# Side-chain swaps in a nanobody against a cold-shock protein

The target is a cold-shock protein from unclassified Candidatus Rokubacteria: MDGQIKFYDESTAWGIILGDDGGLYVVRGTLRSGPPLQVGDRVVFEPRAAPGGPRAAGVQRVASAEVPPKTKE

The starting nanobody, numbered sequentially along its chain: QVQLQESGGGLVQAGGSLRLSCAASGSISSDNMMGWYRQAPGKQRELVAAILSSGSTYYANSVKGRFTISRDNAANTVYLQMNSLKPEDTAVYYCNVIIYISEDDDEAYWGQGTQVTVSS

Modelled complex:
């Protein structure tokens, strides 16, 4: 699912994602590479039902610029 | 095991104020997010505000500037100060805590809910 970072606290790595379905998803974690998640970042994630409510798993930043892909994809 | 008990709900006129409290019993690790959710009749439960152990806060746009979340770590209590209440704030309000265990695993606890009714 695609969505956008609405809140991210770098000191704790907790955040909130607004999914393209209109749902709010809790995220906990940092990206493996690149700059920290920031408010406004476009992301792709796996939505999960969890005991604490909707969660975002496997969060990855999506390239938001119109820069062509590095490979023929 | 953690138990959460909400209090402070009730009936209030539009423009009024209420303060919700959520007291936690038991031990909570420091790596957590506490929050308030609400559910109006016929709607999905929605996140209203969240507060981290760092003190960082999040507010849904519909309540930003009117609601303030705070926590007292010594009392294991989270608060929601609700000012300038509107009829559309009418809902059952639930507090929760999400305790981080690992990337794919956390513990979560919910309160029973407290009714907030805002009359026009």
């Amino acid at each position: 699912m695609d969505g956008q970072i609405k809140f991210y606290d770098e000191s704790t790595a907790w955040g909130i994602i607004l999914g393209d379905d209109g749902g709010l998803y809790v995220v906990r974690g940092t990206l493996r590479s690149g700059p920290p998640l920031q408010v406004g970042d476009r992301v792709v994630f796996e939505p999960r039902a969890a005991p604490g409510g909707p969660r975002a798993a496997g969060v990855q930043r999506v390239a938001s610029a119109e820069v062509p892909p590095k490979t023929k994809e | 095991q953690v138990q959460l008990q909400e209090s402070g709900g009730g009936l209030v006129q539009a423009g009024g104020s209420l303060r919700l409290s959520c007291a936690a019993s038991g031990s909570i690790s420091s790596d957590n997010m506490m929050g308030w959710y609400r559910q109006a009749p016929g709607k999905q439960r929605e996140l209203v505000a969240a507060i981290l152990s760092s003190g960082s806060t999040y507010y849904a746009n519909s309540v930003k500037g009117r609601f303030t979340i705070s926590r007292d770590n010594a009392a294991n209590t989270v608060y929601l100060q609700m000012n300038s209440l509107k009829p559309e704030d009418t809902a059952v309000y639930y507090c929760n805590v999400i305790i981080y265990i690992s990337e794919d695993d956390d513990e979560a606890y919910w309160g029973q809910g407290t009714q907030v009714t805002v009359s026009s």

All structures and binding outcomes here are computed, and none has been tested by experiment.

## 1. S54N and I98F

Binder Ser54, in CDR2, hydrogen-bonds to target Asp9, while Ile98, in CDR3, packs against target Trp14, Val26 and Gly52. With both swapped, predicted affinity falls sharply from the starting design, which remains the incumbent. No reliable pose emerges. Phenylalanine may crowd the site, but the swaps cannot be judged separately.

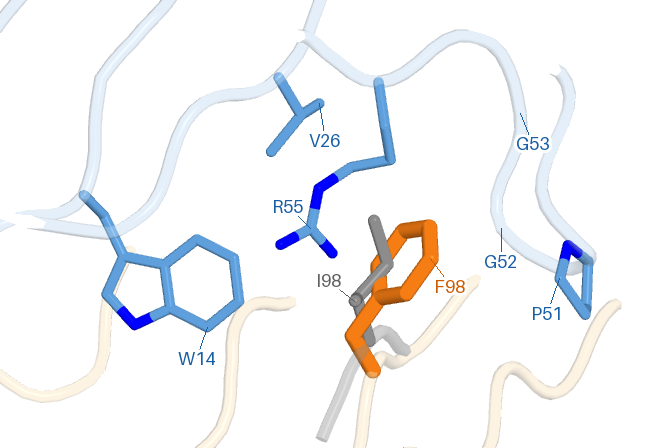
I98F overlaid on the earlier pose near target Trp14, Val26 and Gly52, with the old side chain gray, the new orange and target residues blue. Here and below, any dashes link polar atoms that lie close in one sampled model; the text counts only contacts that most of the models share.

## 2. L52Y

Binder Leu52, in CDR2, sits against target Phe7, Asp9 and Trp14. Tyrosine here is predicted to be very damaging. The model cannot place the variant confidently, perhaps because the ring needs more room than this spot offers.

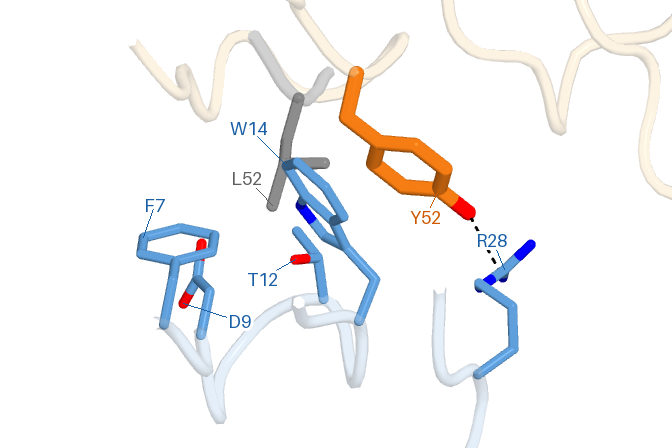
L52Y beside target Phe7, Asp9 and Trp14.

## 3. D104E

In CDR3, binder Asp104 forms a salt bridge with target Arg48. Lengthening the acid leaves predicted affinity about level, and the incumbent stays. Glu104 only grazes Arg48, suggesting that the bridge contributes little.

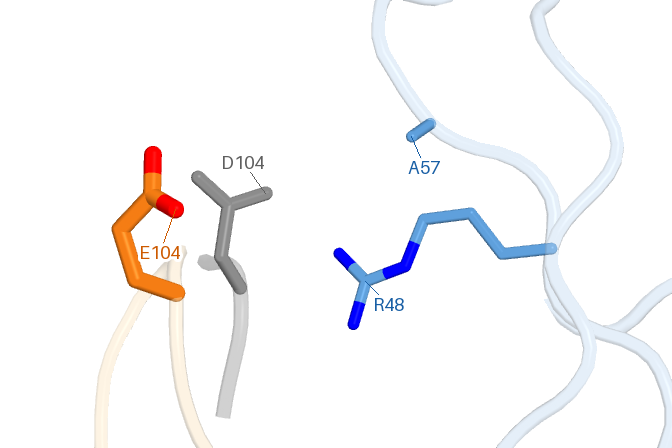
D104E with target Arg48 and Ala57.

## 4. L52H and Y58D

Binder Leu52 contacts target Phe7, Asp9 and Trp14; Tyr58, also in CDR2, covers target Phe7 and Ile16. This variant is far less likely to bind, by the model, and has no dependable pose. Both swaps put polar groups against largely hydrophobic surface, so either could be responsible.

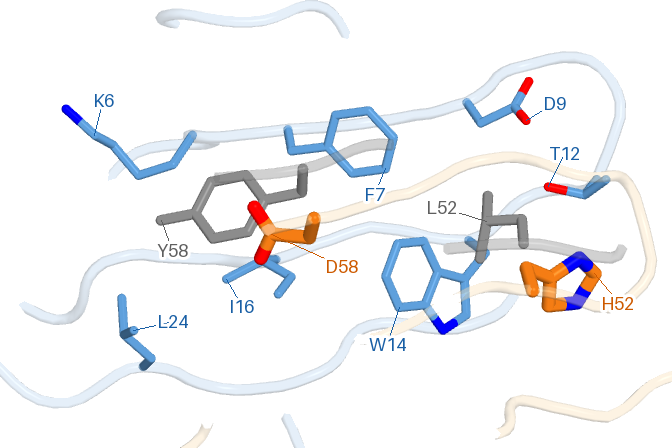
L52H and Y58D near target Phe7, Trp14 and Ile16.

## 5. D31Q

Binder Asp31, in CDR1, hydrogen-bonds to target Trp14 and pairs with target Arg28. Predicted affinity decreases with glutamine. The pose is uncertain, so we can only guess that the longer, neutral side chain fits poorly.

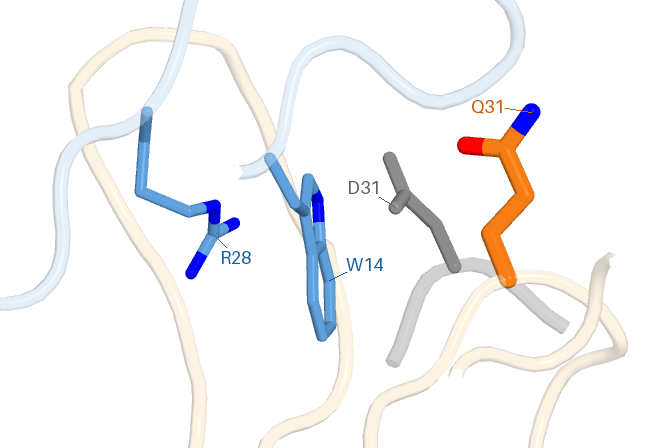
D31Q beside target Trp14 and Arg28.

## 6. Y58F

This swap removes the hydroxyl from binder Tyr58, which rests on target Phe7 and Ile16. The variant ranks higher and becomes the incumbent. Phe58 keeps those contacts and adds target Leu24. A wholly nonpolar ring probably suits this hydrophobic stretch of the target's strands.

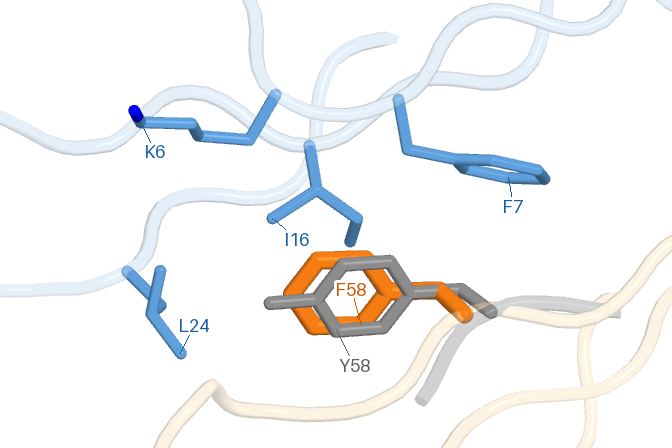
Y58F with target Phe7, Ile16 and Leu24.

## 7. S54D and Y100W

Binder Ser54 hydrogen-bonds to target Asp9, and Tyr100, in CDR3, lies against target Trp14 and Arg28. Together the swaps lower predicted affinity. The pose shifts: Asp54 has no stable partner, Trp100 meets target Thr12 and Trp14, and binder Met33 leaves target Val26. Repulsion between Asp54 and target Asp9 is plausible, though the larger ring may also matter.

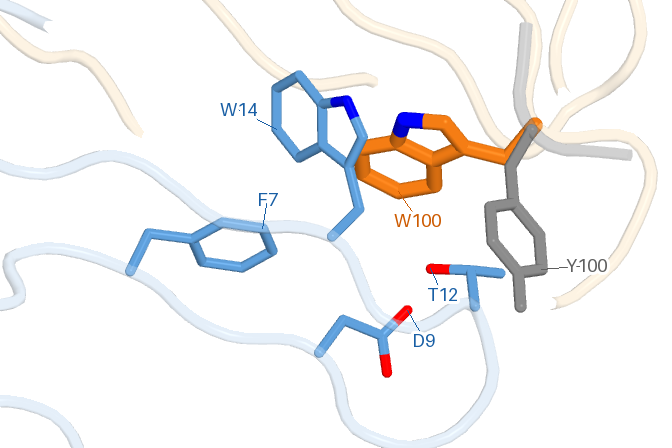
Y100W near target Thr12 and Trp14, with the old binder overlaid on the new pose.

## 8. N32V and I98N

Binder Asn32, in CDR1, merely brushes target Trp14, whereas Ile98 packs against target Trp14, Val26 and Gly52. The pair is predicted to be damaging. Val32 makes no lasting contact, Asn98 only skims target Arg28 and Gly52, and neighbouring contacts loosen. Lost hydrophobic packing at 98 is a likely, but not isolated, cause.

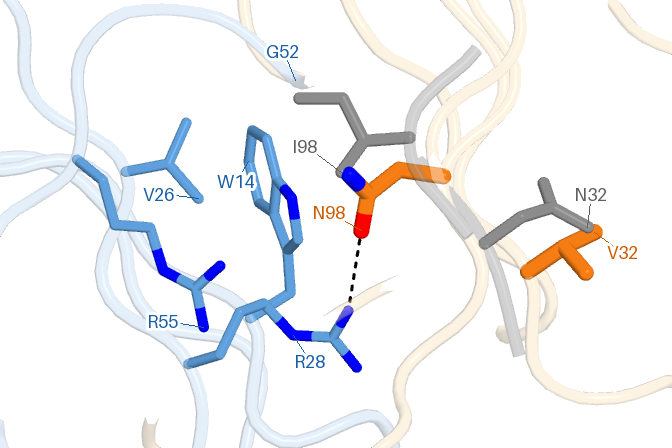
I98N and N32V near target Trp14, Val26 and Gly52.

## 9. F58P

Binder Phe58 spans target Phe7, Ile16 and Leu24. With proline, the variant ranks lower. Pro58 retains Ile16 and Leu24 but loses Phe7, and the pose moves, separating binder Ser54 from target Asp9. Proline probably lacks the necessary reach and may distort the backbone.

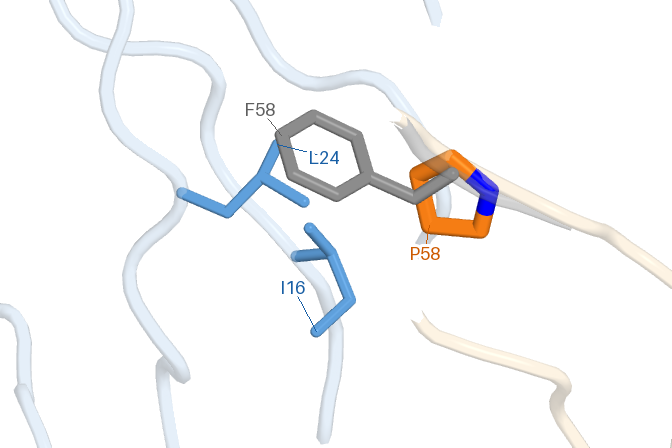
F58P by target Ile16 and Leu24, with the old binder overlaid on the new pose.

## 10. E103R and D106E

In CDR3, binder Glu103 has only glancing contact with target Arg55, while Asp106 forms a salt bridge to it. Predicted affinity rises, and both swaps join the incumbent. Glu106 keeps the bridge and Arg103 finds no consistent partner. Binder Ser54 loses its bond to target Asp9, and Tyr100 leaves target Trp14. These contacts do not explain the gain.

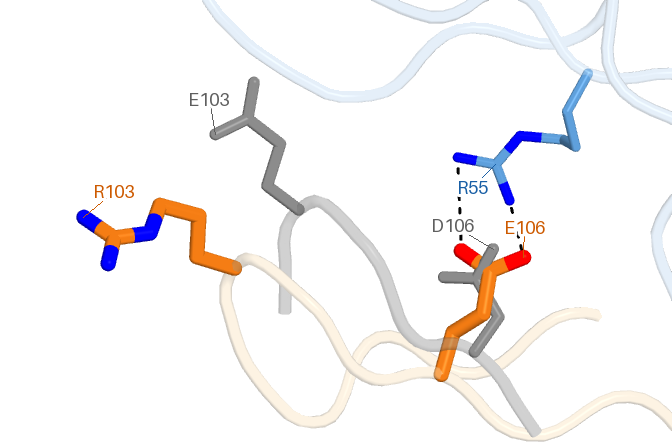
D106E and E103R with target Arg55.

## 11. L52M and Y100W

Binder Leu52 touches target Phe7, Asp9 and Trp14, and Tyr100 now rests only on target Arg28. The double swap ranks far lower. Met52 gives up Asp9, although Trp100 reaches target Trp14, Arg28 and Arg55. Either larger side chain might fit awkwardly; added contacts do not ensure a better prediction.

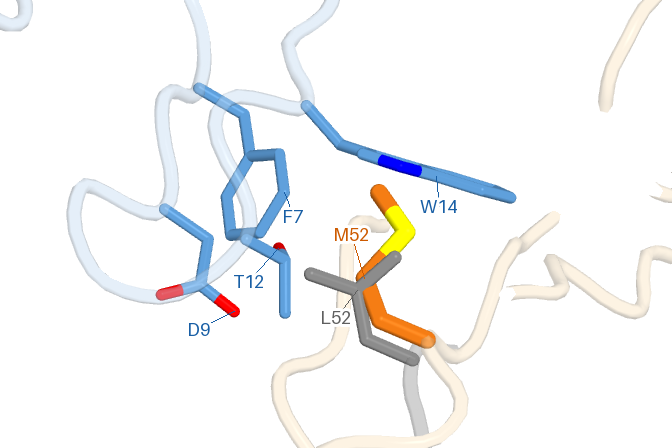
L52M beside target Phe7, Asp9 and Trp14.

## 12. F58Y and E106D

These swaps restore the binder's starting residues where Phe58 covers target Phe7, Ile16 and Leu24, and Glu106 pairs with target Arg55. Predicted affinity decreases steeply. Both replacements keep the same partners, so the contacts leave the drop unexplained. Its direction agrees with the earlier preference for phenylalanine, but the shorter acid may contribute.

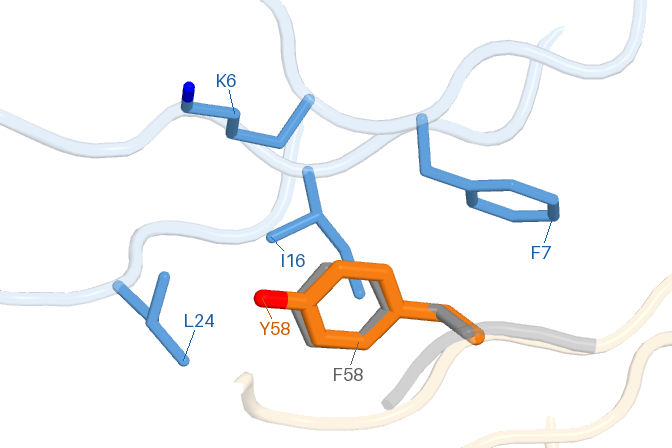
F58Y with target Phe7, Ile16 and Leu24.

## 13. L52H

Histidine now replaces binder Leu52, against target Phe7, Asp9 and Trp14, as a single swap. By the model, binding becomes much less likely. In a shifted pose, His52 touches target Thr12 and Trp14 instead, while binder Asp31 and Ile98 lose Trp14. As with tyrosine, a rigid ring seems hard to accommodate.

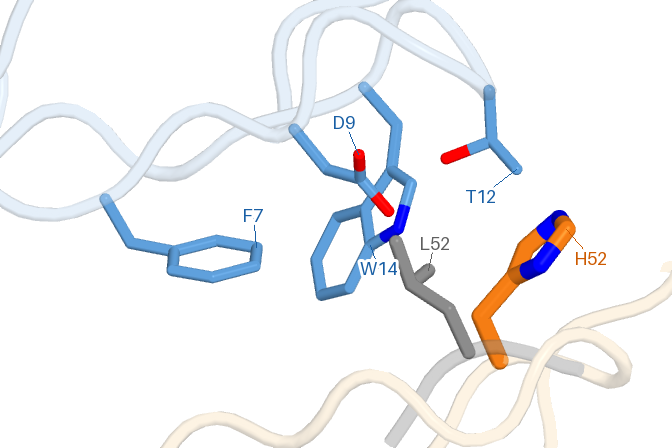
L52H among target Phe7, Asp9, Thr12 and Trp14.

## 14. D31N and L52T

Binder Asp31 bonds to target Trp14 and Arg28, and Leu52 packs against target Phe7, Asp9 and Trp14. The combination is predicted to be advantageous and becomes the incumbent.

Asn31 loses the salt bridge but keeps Trp14 and hydrogen-bonds to the backbone of target Thr12. Thr52 retains leucine's packing, adds Thr12 and hydrogen-bonds to Asp9. Binder Ser54 now bonds to target Asp9 and Ser11. Compact polar side chains appear to suit this edge of the site, though neither swap earns the credit alone.

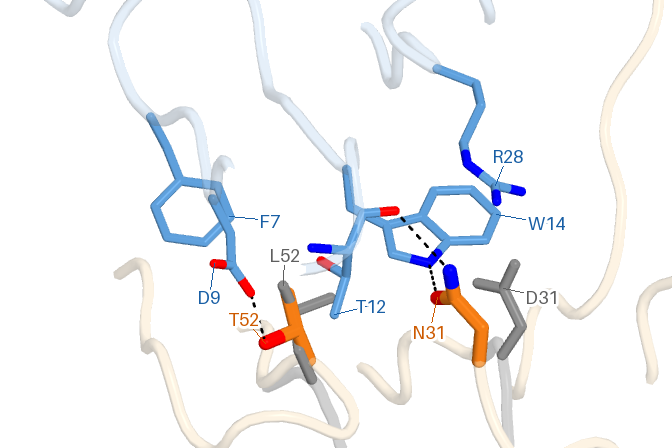
L52T and D31N with target Asp9, Thr12, Trp14 and Arg28.

## 15. S53R and S56Y

In CDR2, binder Ser53 lightly touches target Thr12, and Ser56 lies against target Phe7 and Asp9. Predicted affinity falls a long way. No trustworthy pose is found; the added bulk may stop the loop from approaching closely.

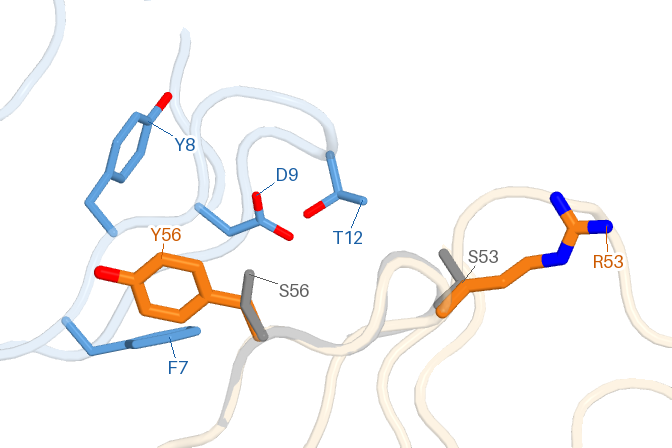
S56Y and S53R overlaid on the earlier pose near target Phe7, Asp9 and Thr12.

## 16. S54N and S56R

Binder Ser54 hydrogen-bonds to target Asp9 and Ser11, while Ser56 contacts target Phe7 and Asp9. This variant ranks below the incumbent. Asn54 preserves the hydrogen bonds and Arg56 adds a salt bridge to Asp9, but binder Thr52 loses Asp9. The larger residues may disrupt a better arrangement around that acid.

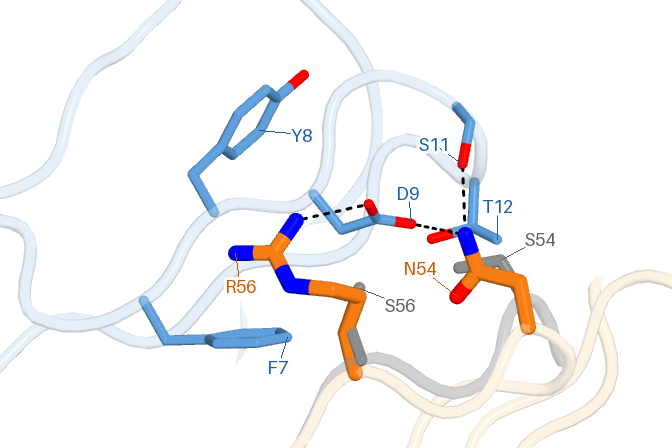
S54N and S56R around target Phe7, Asp9 and Ser11.

## 17. R103K

In the incumbent's current model, binder Arg103 makes a backbone hydrogen bond to target Arg48, despite their like charges. Lysine is predicted to be tolerated, with no clear gain, so arginine stays. Lys103 lies near target Arg32 instead, suggesting that this position has no fixed role.

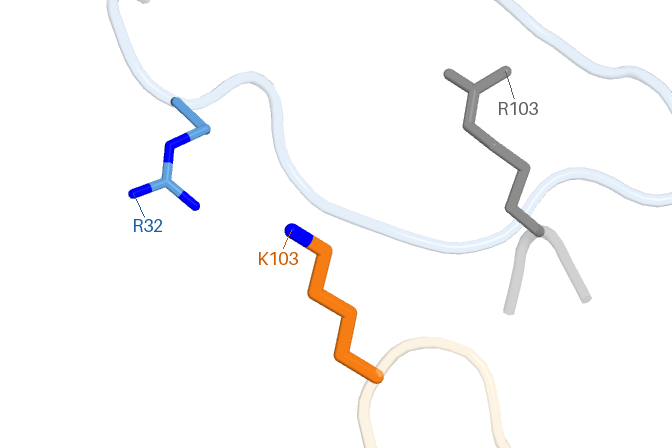
R103K near target Arg32, with the old binder overlaid on the new pose.

## The best design and what the target wants

The best design carries D31N, L52T, Y58F, E103R and D106E. It ranks far above the start, with a moderately confident predicted interface.

Its sequence is: QVQLQESGGGLVQAGGSLRLSCAASGSISSNNMMGWYRQAPGKQRELVAAITSSGSTFYANSVKGRFTISRDNAANTVYLQMNSLKPEDTAVYYCNVIIYISRDDEEAYWGQGTQVTVSS

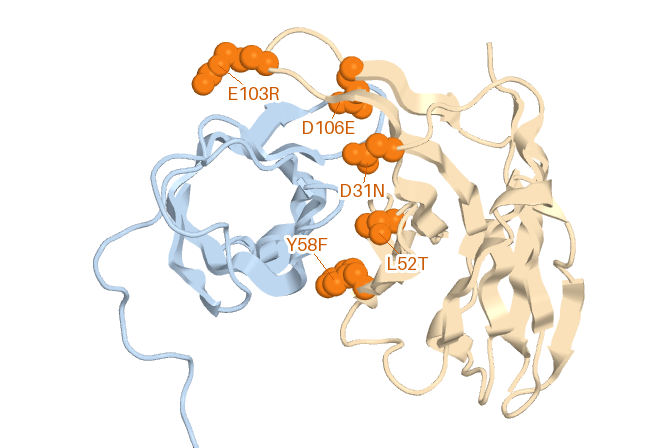
The final complex, with the target pale blue, the binder pale orange and side chains that differ from the start as orange spheres.

The predictions favor hydrophobic cover over the target's strands: binder Phe58 on target Phe7, Ile16 and Leu24, supported by binder Leu47, and binder Met33 and Ile98 on target Trp14 and Val26. Around target Asp9, Ser11 and Thr12, they favor small polar residues, namely binder Asn31, Thr52, Ser54 and Ser56. In CDR3, the preferred design pairs binder Glu106 with target Arg55, while positions 103 and 104 tolerate conservative swaps. Binder Asn96 and Trp110 bond to the backbone of the target loop at Pro51 and Gly52, but were never varied.

The predictions argue against rings at binder position 52, proline at 58 and glutamine at 31. On weaker evidence from paired swaps, they also discourage bulk at 53, 54 and 56, an acid facing target Asp9, tryptophan at 100, and phenylalanine or asparagine at 98.